Q: The target is an unannotated protein from a freshwater metagenome, possibly just one domain of it.

Target sequence: MLRKGEVVFSGPIEELLFAQKPTIIVKTEVLADLEKIVAIAQAAGHPAVIRHEEAHIEGPHEWASTLNRSAFEAGIVLSQLNPTMPNLEETFFEMTGAR

Starting nanobody, numbered sequentially along the chain: QVQLQESGGGLVQPGGSLRLSCAASGLISRISVMSWYRQAPGKERELVATTGSDPSRTQYADSVKGRFTISRDNAKNTVSLQMNSLKPEDTAVYYCNLWQVLYDEPHDYWGQGTQVTVSS

The predicted pose of the binder on its target:
């Protein structure tokens, strides 16, 4: 059990949570369709990168349903659609440099 | 409304090279995907190479990696496919494809195709 308060982060916990960037992780059945997913996201104003056969899209998790609909209408089959956000412990380690 | 015009196809000996070009005219988003596909007789159309919104990001079919290079010139709205070390199995009609989102709708455009024949 980790003791609360032994962290190197000096700010309030709420500021740590507000620093999080909601992310939507996407895989497509056809790998080349990942570029189309990135194009859809970028056209909607959402930053997106491809990392190792996954699209990582920065945007609110509720946008996942819009993305899913857009992909369907474009004939793109998604094999994964995963709204994610770093948990508090992971966000804390990333901001403080702790491993 | 977008029109795609391919050029550069032809007959070449094994080991030779060809450069395909595709000019796009009309309203072209910078946030778009341009690709080359090919279709050999009796086979389904298959992806050869793709370049996305970031032109440094490219993908290739395994069968052409190291031999083919896709490049994109956004100022001229063209995409090219440099094909080196050509083999008889590369014989096909090659199609240019543009995929883009305009006014919140996806649009998919195809050229008429250009024949590449690799024959000994």
């Amino acid at each position: 059990m980790l003791r609360k308060g032994e962290v190197v982060f000096s700010g309030p916990i709420e500021e740590l949570l507000f620093a999080q960037k909601p992310t939507i992780i996407v895989k497509t059945e056809v790998l080349a369709d990942l570029e189309k997913i990135v194009a859809i996201a970028q056209a909607a104003g959402h930053p997106a990168v491809i990392r190792h056969e996954e699209a990582h899209i920065e945007g609110p998790h509720e946008w996942a349903s819009t993305l899913n609909r857009s992909a369907f209408e474009a004939g793109i089959v998604l094999s994964q659609l995963n709204p994610t956000m770093p948990n508090l412990e992971e966000t804390f380690f990333e901001m403080t440099g702790a491993r | 409304q977008v029109q795609l015009q391919e050029s550069g196809g032809g007959l070449v000996q094994p080991g030779g090279s060809l450069r395909l070009s595709c000019a796009a005219s009309g309203l072209i988003s910078r946030i778009s995907v341009m690709s080359w596909y090919r279709q050999a007789p009796g086979k389904e159309r298959e992806l050869v190479a793709t370049t996305g919104s970031d032109p440094s990001r490219t993908q290739y079919a395994d069968s052409v990696k190291g031999r083919f290079t896709i490049s994109r010139d956004n100022a001229k709205n063209t995409v090219s496919l440099q094909m080196n070390s050509l083999k008889p199995e590369d014989t096909a009609v090659y199609y240019c494809n543009l995929w883009q989102v305009l006014y919140d709708e996806p649009h998919d455009y195809w050229g008429q195709g250009t024949q590449v024949t690799v024959s000994s």

A: Every structure and binding outcome here is computed, with each verdict resting on a predicted interface rather than a measurement.

Q: What does T50→I, in the binder's CDR2, do in the first round?

A: It is predicted to improve binding. T50 lies against the target's E35, whereas isoleucine settles on the target's A32, which the binder's framework residue L47 stops touching. A larger nonpolar side chain probably suits the methyl group of this helical alanine. The variant becomes the parent sequence, the best design so far and the basis for the next replacement.

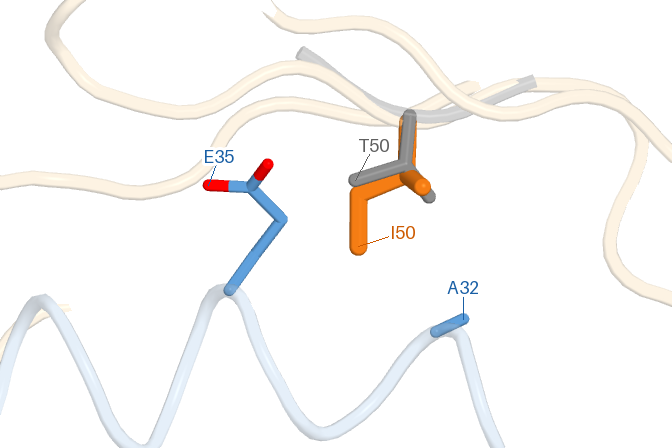
T50→I beside target A32 and E35, with the old side chain gray, the new one orange and target residues blue. Throughout, dashed lines are the polar contacts of just the one model drawn; the discussion ignores those that don't recur across predictions.

Q: What about W99→F together with L102→E, both in CDR3?

A: Predicted affinity increases, and both are carried forward. Phenylalanine keeps tryptophan's contacts with target K36 and I40 and adds A39 and A74. Binder P106 also gains target E73, and binder D108 forms a salt bridge with target K36. Position 102 makes no steady contact before or after. The smaller ring may let the loop sit closer, but neither replacement is tested alone, so the credit belongs to the pair.

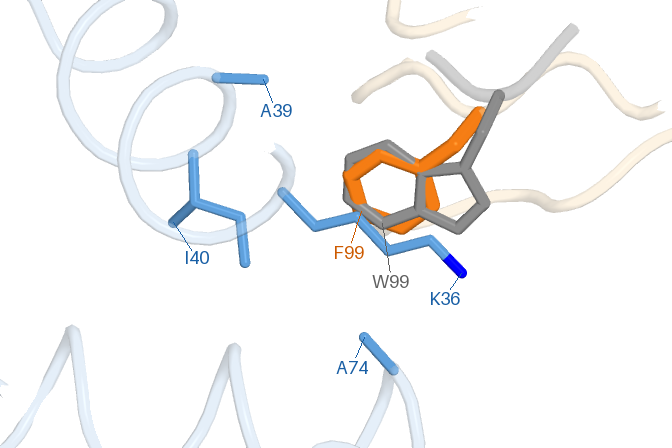
W99→F with target K36, A39, I40 and A74.

Q: Staying in CDR3, how do V101→L and P106→Y fare together?

A: Predicted binding is greatly reduced. V101 touches target I40 and A43, but leucine retains only A43. P106 rests on target E73 and A74, while tyrosine leaves them to lie against I40 and hydrogen-bond to its backbone. Target A39 passes from binder F99 to binder I31. The bulkier pair seems to disturb the loop's fit, and the parent sequence stays.

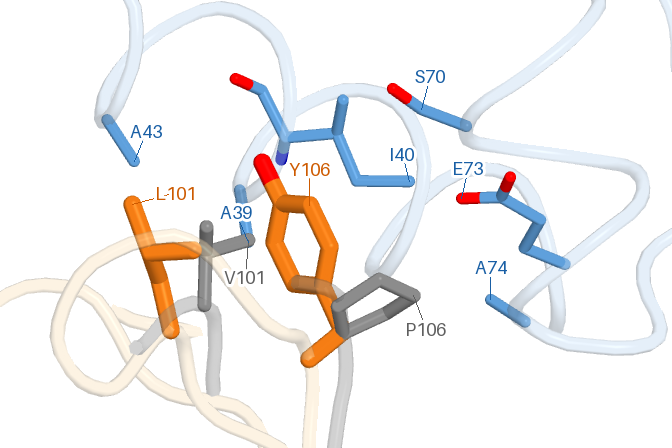
P106→Y and V101→L near target I40, A43, E73 and A74.

Q: And the binder's I31→L in CDR1, combined with D108→Q in CDR3?

A: This is expected to be a much weaker binder. In the parent sequence, I31 touches target Q42 and A43, and D108 pairs with target K36. The variant cannot be placed on the target with confidence, so its contacts are unknown. Neutral glutamine cannot form a salt bridge, a plausible cause, though leucine may contribute.

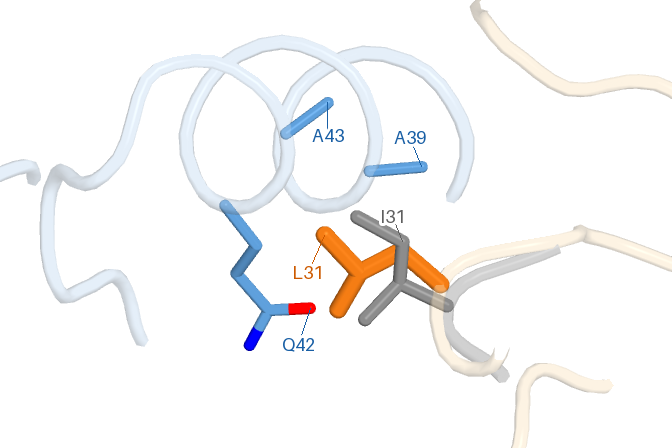
I31→L laid onto the earlier design's pose, by target A39, Q42 and A43.

Q: What happens with F99→M in CDR3?

A: It is expected to hurt. Of the target residues around phenylalanine, K36, A39, I40 and A74, methionine keeps only K36. Binder Y37 gains a hydrogen bond to K36, and binder I31 and L47 pick up target A39 and A32, without making up the difference. A flat ring apparently fills this largely nonpolar site better than a flexible chain, so F99 stays.

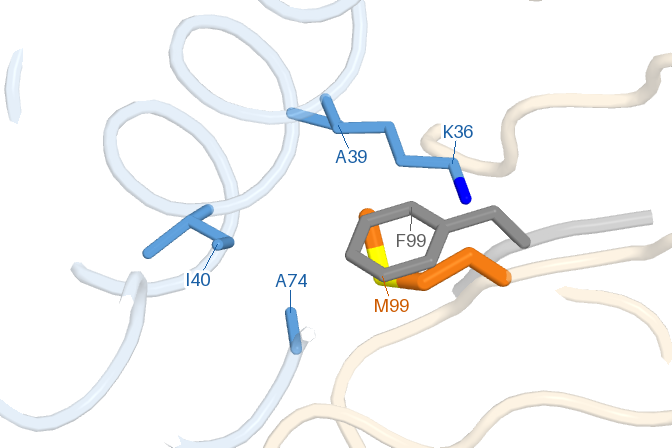
F99→M among target K36, A39, I40 and A74.

Q: The next round pairs G52→Y with S53→H in CDR2. What is the result?

A: Predicted affinity decreases sharply. G52 only grazes target E35, and S53 only grazes target Q42. Tyrosine reaches target A39 and hydrogen-bonds to Q42, but histidine finds no steady partner, and binder R57 no longer nestles against E35. The extra bulk may shift the loop, although the two effects cannot be separated. Neither is kept.

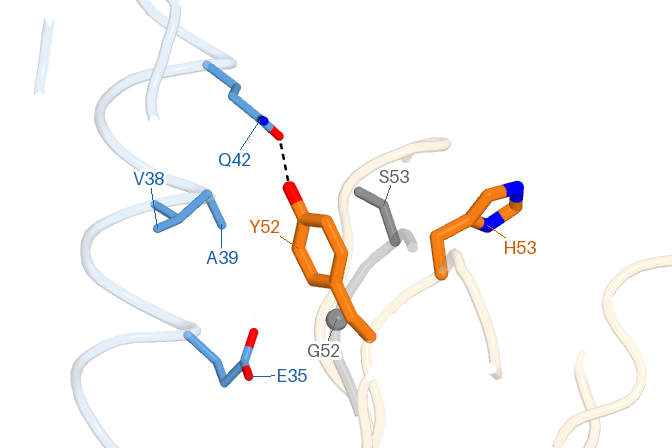
G52→Y and S53→H near target E35, V38, A39 and Q42.

Q: How does D108→F in CDR3 compare with the parent sequence?

A: It is predicted to impair binding severely. No reliable bound arrangement emerges once phenylalanine replaces the aspartate that pairs with target K36. This single replacement shows that position 108 matters in its own right, probably because the lysine's positive charge needs a negative partner. D108 is retained.

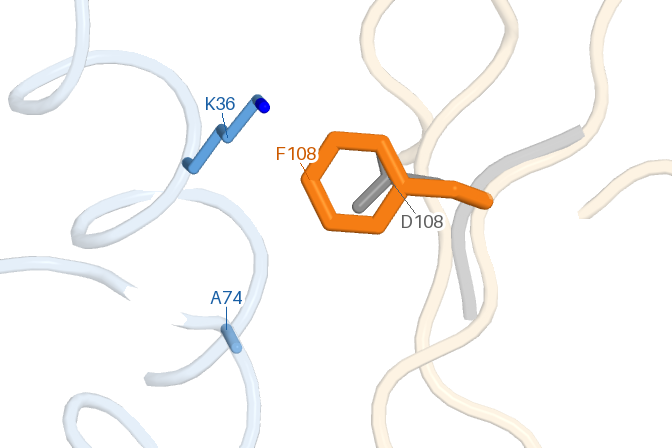
D108→F laid onto the earlier design's pose, near target K36 and A74.

Q: What does V33→S do in CDR1?

A: It is expected to hurt a great deal, so valine stays. Serine still touches target E35, as valine does, and binder L47 regains target A32, so the contacts do not explain the drop. Valine's branched, nonpolar side chain may fit the carbon stem of E35 more snugly, or help shape the binder's surface.

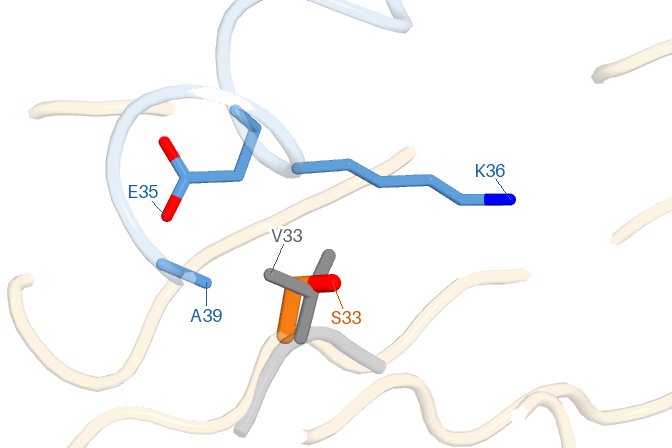
V33→S beside target E35, K36 and A39.

Q: And S53→R on its own, in CDR2?

A: Predicted binding is strongly reduced, and the replacement is dropped. Serine just brushes target Q42, while arginine makes no steady contact. Binder L47 again picks up target A32. Those small shifts hardly account for the loss, but together with the histidine variant they suggest that position 53 accommodates large side chains poorly.

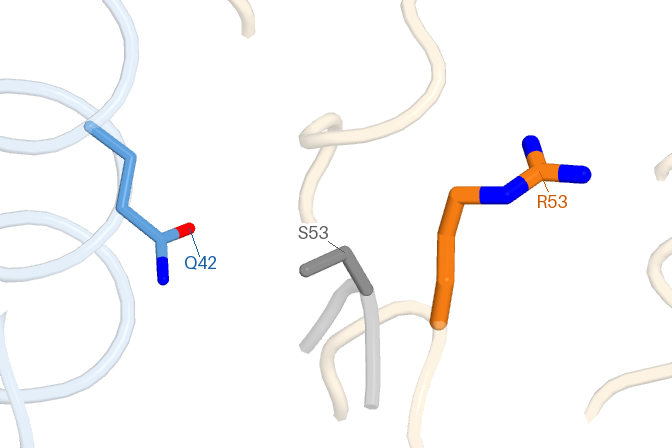
S53→R near target Q42.

Q: What comes of the binder's I50→P in CDR2 with F99→V in CDR3?

A: The pair is predicted to impair binding heavily and is set aside. In the parent sequence, binder I50 now shows contact with target E35 as well as A32, and F99 sits among target K36, A39, I40 and A74. The variant has no dependable placement. Proline could distort the backbone, and valine may be too short for the ring's site, so either could be responsible.

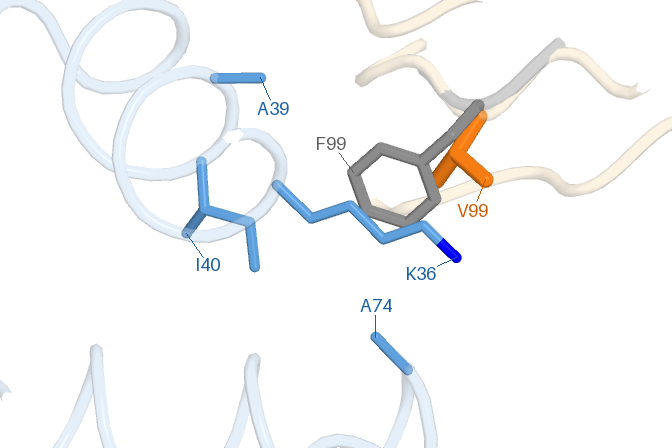
F99→V laid onto the earlier design's pose, with target K36, A39, I40 and A74.

Q: How does Q59→T in CDR2 fare?

A: Predicted binding is essentially unchanged. Glutamine touches the target's L31, and the shorter threonine touches the neighboring A32 instead. One nonpolar partner seems about as useful as the other, and the parent sequence keeps Q59.

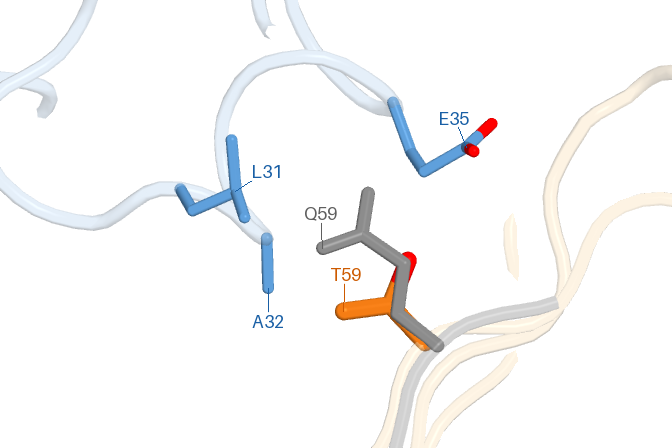
Q59→T beside target L31, A32 and E35.

Q: What about P106→V in CDR3?

A: Predicted affinity decreases markedly. Valine holds on to target A74 but loses E73. The effects spread: binder F99 gives up target A39 to binder I31, and the salt bridge from binder D108 to target K36 disappears. Since the tyrosine-containing variant also loses ground, proline's rigid ring probably holds CDR3 in a shape that positions its neighbors. P106 stays.

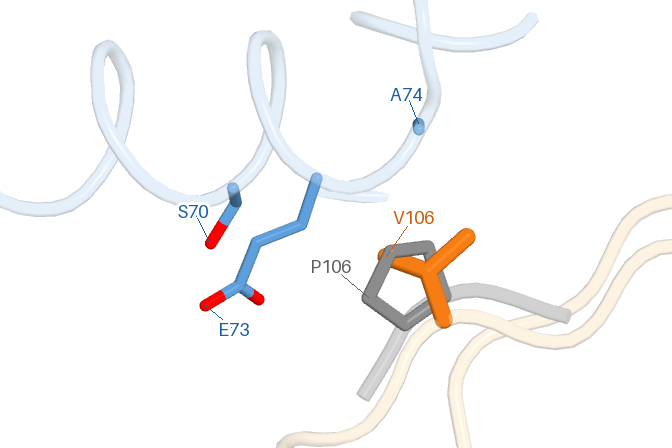
P106→V near target S70, E73 and A74.

Q: Back in CDR2, what does the binder's I50→M do?

A: Predicted affinity stays about level. Methionine lies against target A32 and E35, just as isoleucine does. This site appears to accept a sizeable nonpolar side chain whether branched or not. With nothing gained, isoleucine remains.

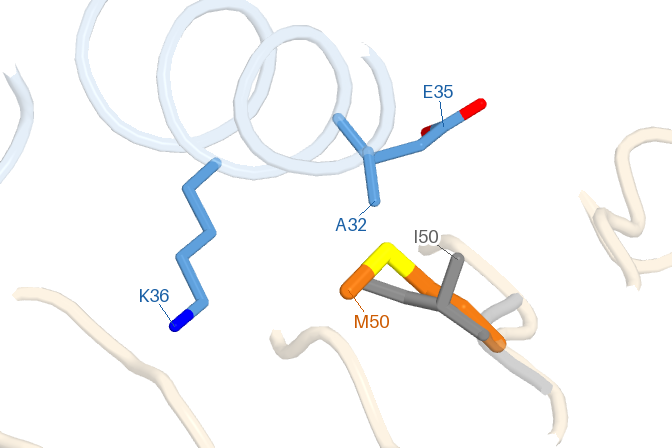
Binder I50→M with target A32, E35 and K36.

Q: And the binder's I31→Y alone, in CDR1?

A: It is expected to help, and it joins the parent sequence. Tyrosine touches the same target residues as isoleucine, Q42 and A43, so no new partner explains the gain. Its broad ring may cover the glutamine side chain and the alanine methyl more fully.

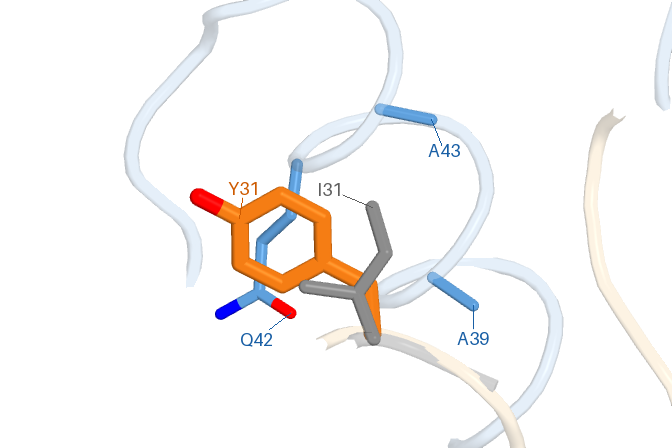
I31→Y beside target A39, Q42 and A43.

Q: What is the effect of D108→P in CDR3?

A: The variant is expected to be a far weaker binder and is discarded. Aspartate's salt bridge to target K36 becomes impossible, and the modelled placement is uncertain. Proline may also strain the backbone, but glutamine, phenylalanine and proline all lack a negative charge, which is the simplest explanation common to their variants.

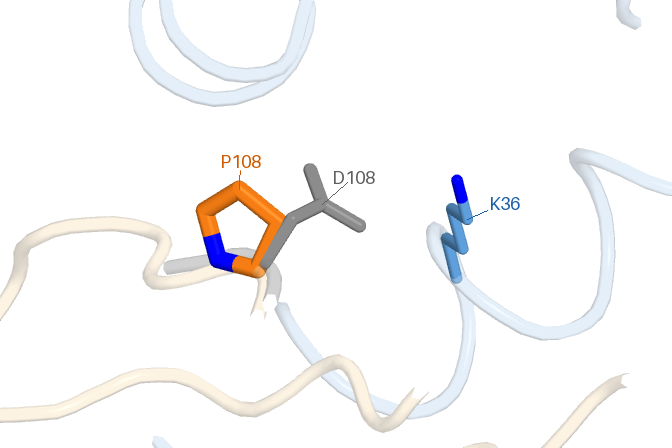
D108→P laid onto the earlier design's pose, by target K36.

Q: How about Q59→L in CDR2?

A: Predicted binding is much the same. In the current parent sequence, glutamine touches the target's L31 and A32, and leucine does likewise. As with threonine, the side chain's chemistry seems to matter little here, even beside nonpolar partners. Q59 is left in place.

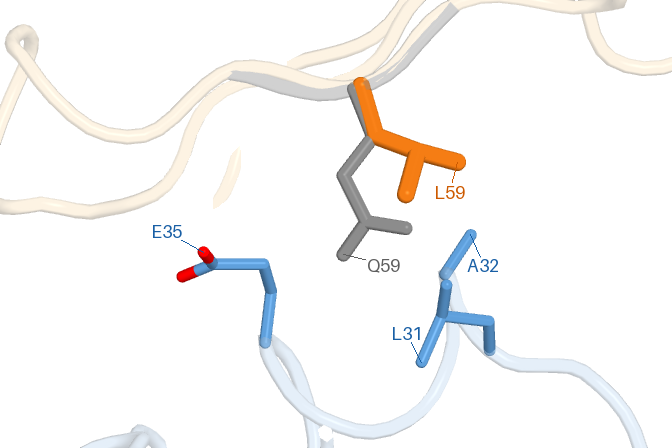
Q59→L near target L31, A32 and E35.

Q: What does Y31→E do in CDR1?

A: It is predicted to impair binding, so tyrosine stays. Glutamate keeps target Q42 but loses A43, and binder I50 loses target A32. A charged, narrower side chain is probably a poorer cover for the alanine than either tyrosine or isoleucine, both of which reach it.

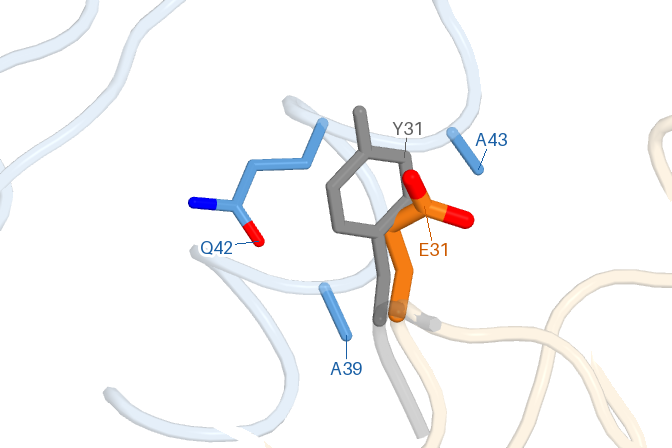
Y31→E with target A39, Q42 and A43.

Q: And Y103→D, in CDR3?

A: It is expected to make little difference. Neither tyrosine nor aspartate has a steady contact with the target, which probably explains why such a large change in size and charge is tolerated. The parent sequence keeps Y103.

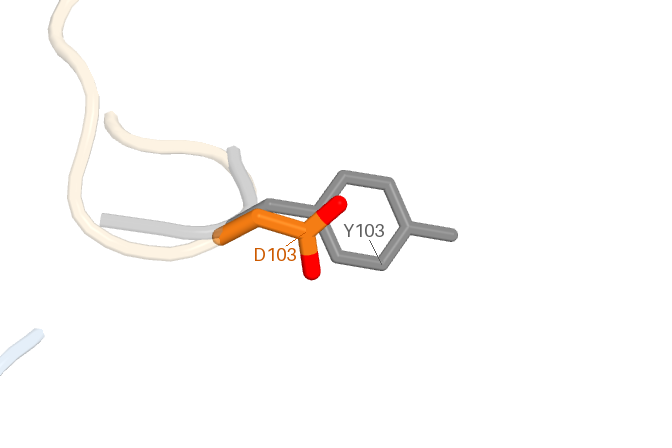
Y103→D, with no target residue close enough to be drawn.

Q: What happens when Y31→T and V33→H are combined in CDR1?

A: Predicted binding is greatly reduced, and neither is adopted. In the parent sequence, Y31 covers target Q42 and A43 while V33 touches target E35, but the variant yields no trustworthy complex. Threonine offers less surface, and histidine is bulkier and more polar than valine. Both positions are sensitive to single replacements, so either may contribute.

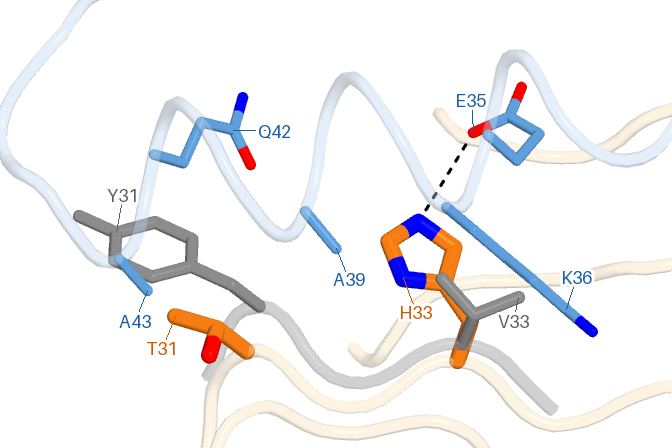
V33→H and Y31→T near target E35, K36, A39, Q42 and A43.

Q: Which design comes out best overall?

A: The one carrying I31→Y, T50→I, W99→F and L102→E. It has a confidently modelled interface and is expected to be a much stronger binder than the starting nanobody.

Its sequence is: QVQLQESGGGLVQPGGSLRLSCAASGLISRYSVMSWYRQAPGKERELVAITGSDPSRTQYADSVKGRFTISRDNAKNTVSLQMNSLKPEDTAVYYCNLFQVEYDEPHDYWGQGTQVTVSS

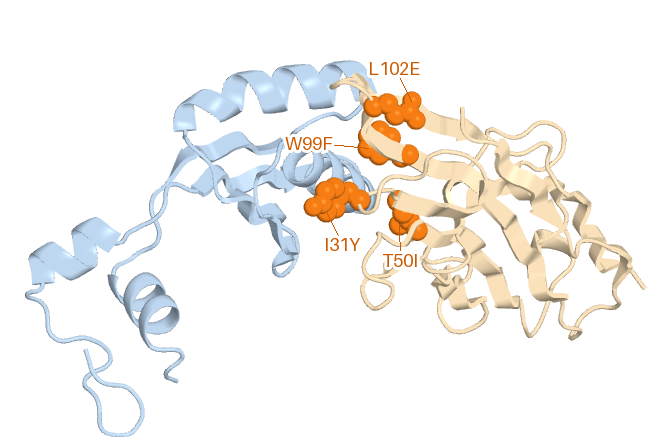
The whole final complex, with the target pale blue, the binder pale orange and side chains that differ from the start as orange spheres.

Q: What does this target want from a binder?

A: The predictions favor close nonpolar packing on its helical surface, supported by complementary charges. In CDR3, that means phenylalanine at 99 against target K36, A39, I40 and A74, proline at 106 against target E73 and A74, and aspartate at 108 to pair with target K36. Binder V101 adds contact with target I40 and A43, though it is never changed alone.

In CDR1, they favor tyrosine at 31 over target Q42 and A43, and valine at 33 against target E35. In CDR2, isoleucine or methionine at 50 suits target A32. Binder R57 forms a salt bridge with target E35 and touches the target's own I50, but no round tests it. Binder positions 59 and 103 tolerate the alternatives tried.

The predictions argue against removing the charge at 108, replacing P106 or the ring at 99, putting glutamate at 31 or serine at 33, and adding bulk at 53 or at 52 and 53 together. They also give no reason to chase a new hydrogen bond at the cost of existing packing, since each variant here that makes that trade has lower predicted affinity.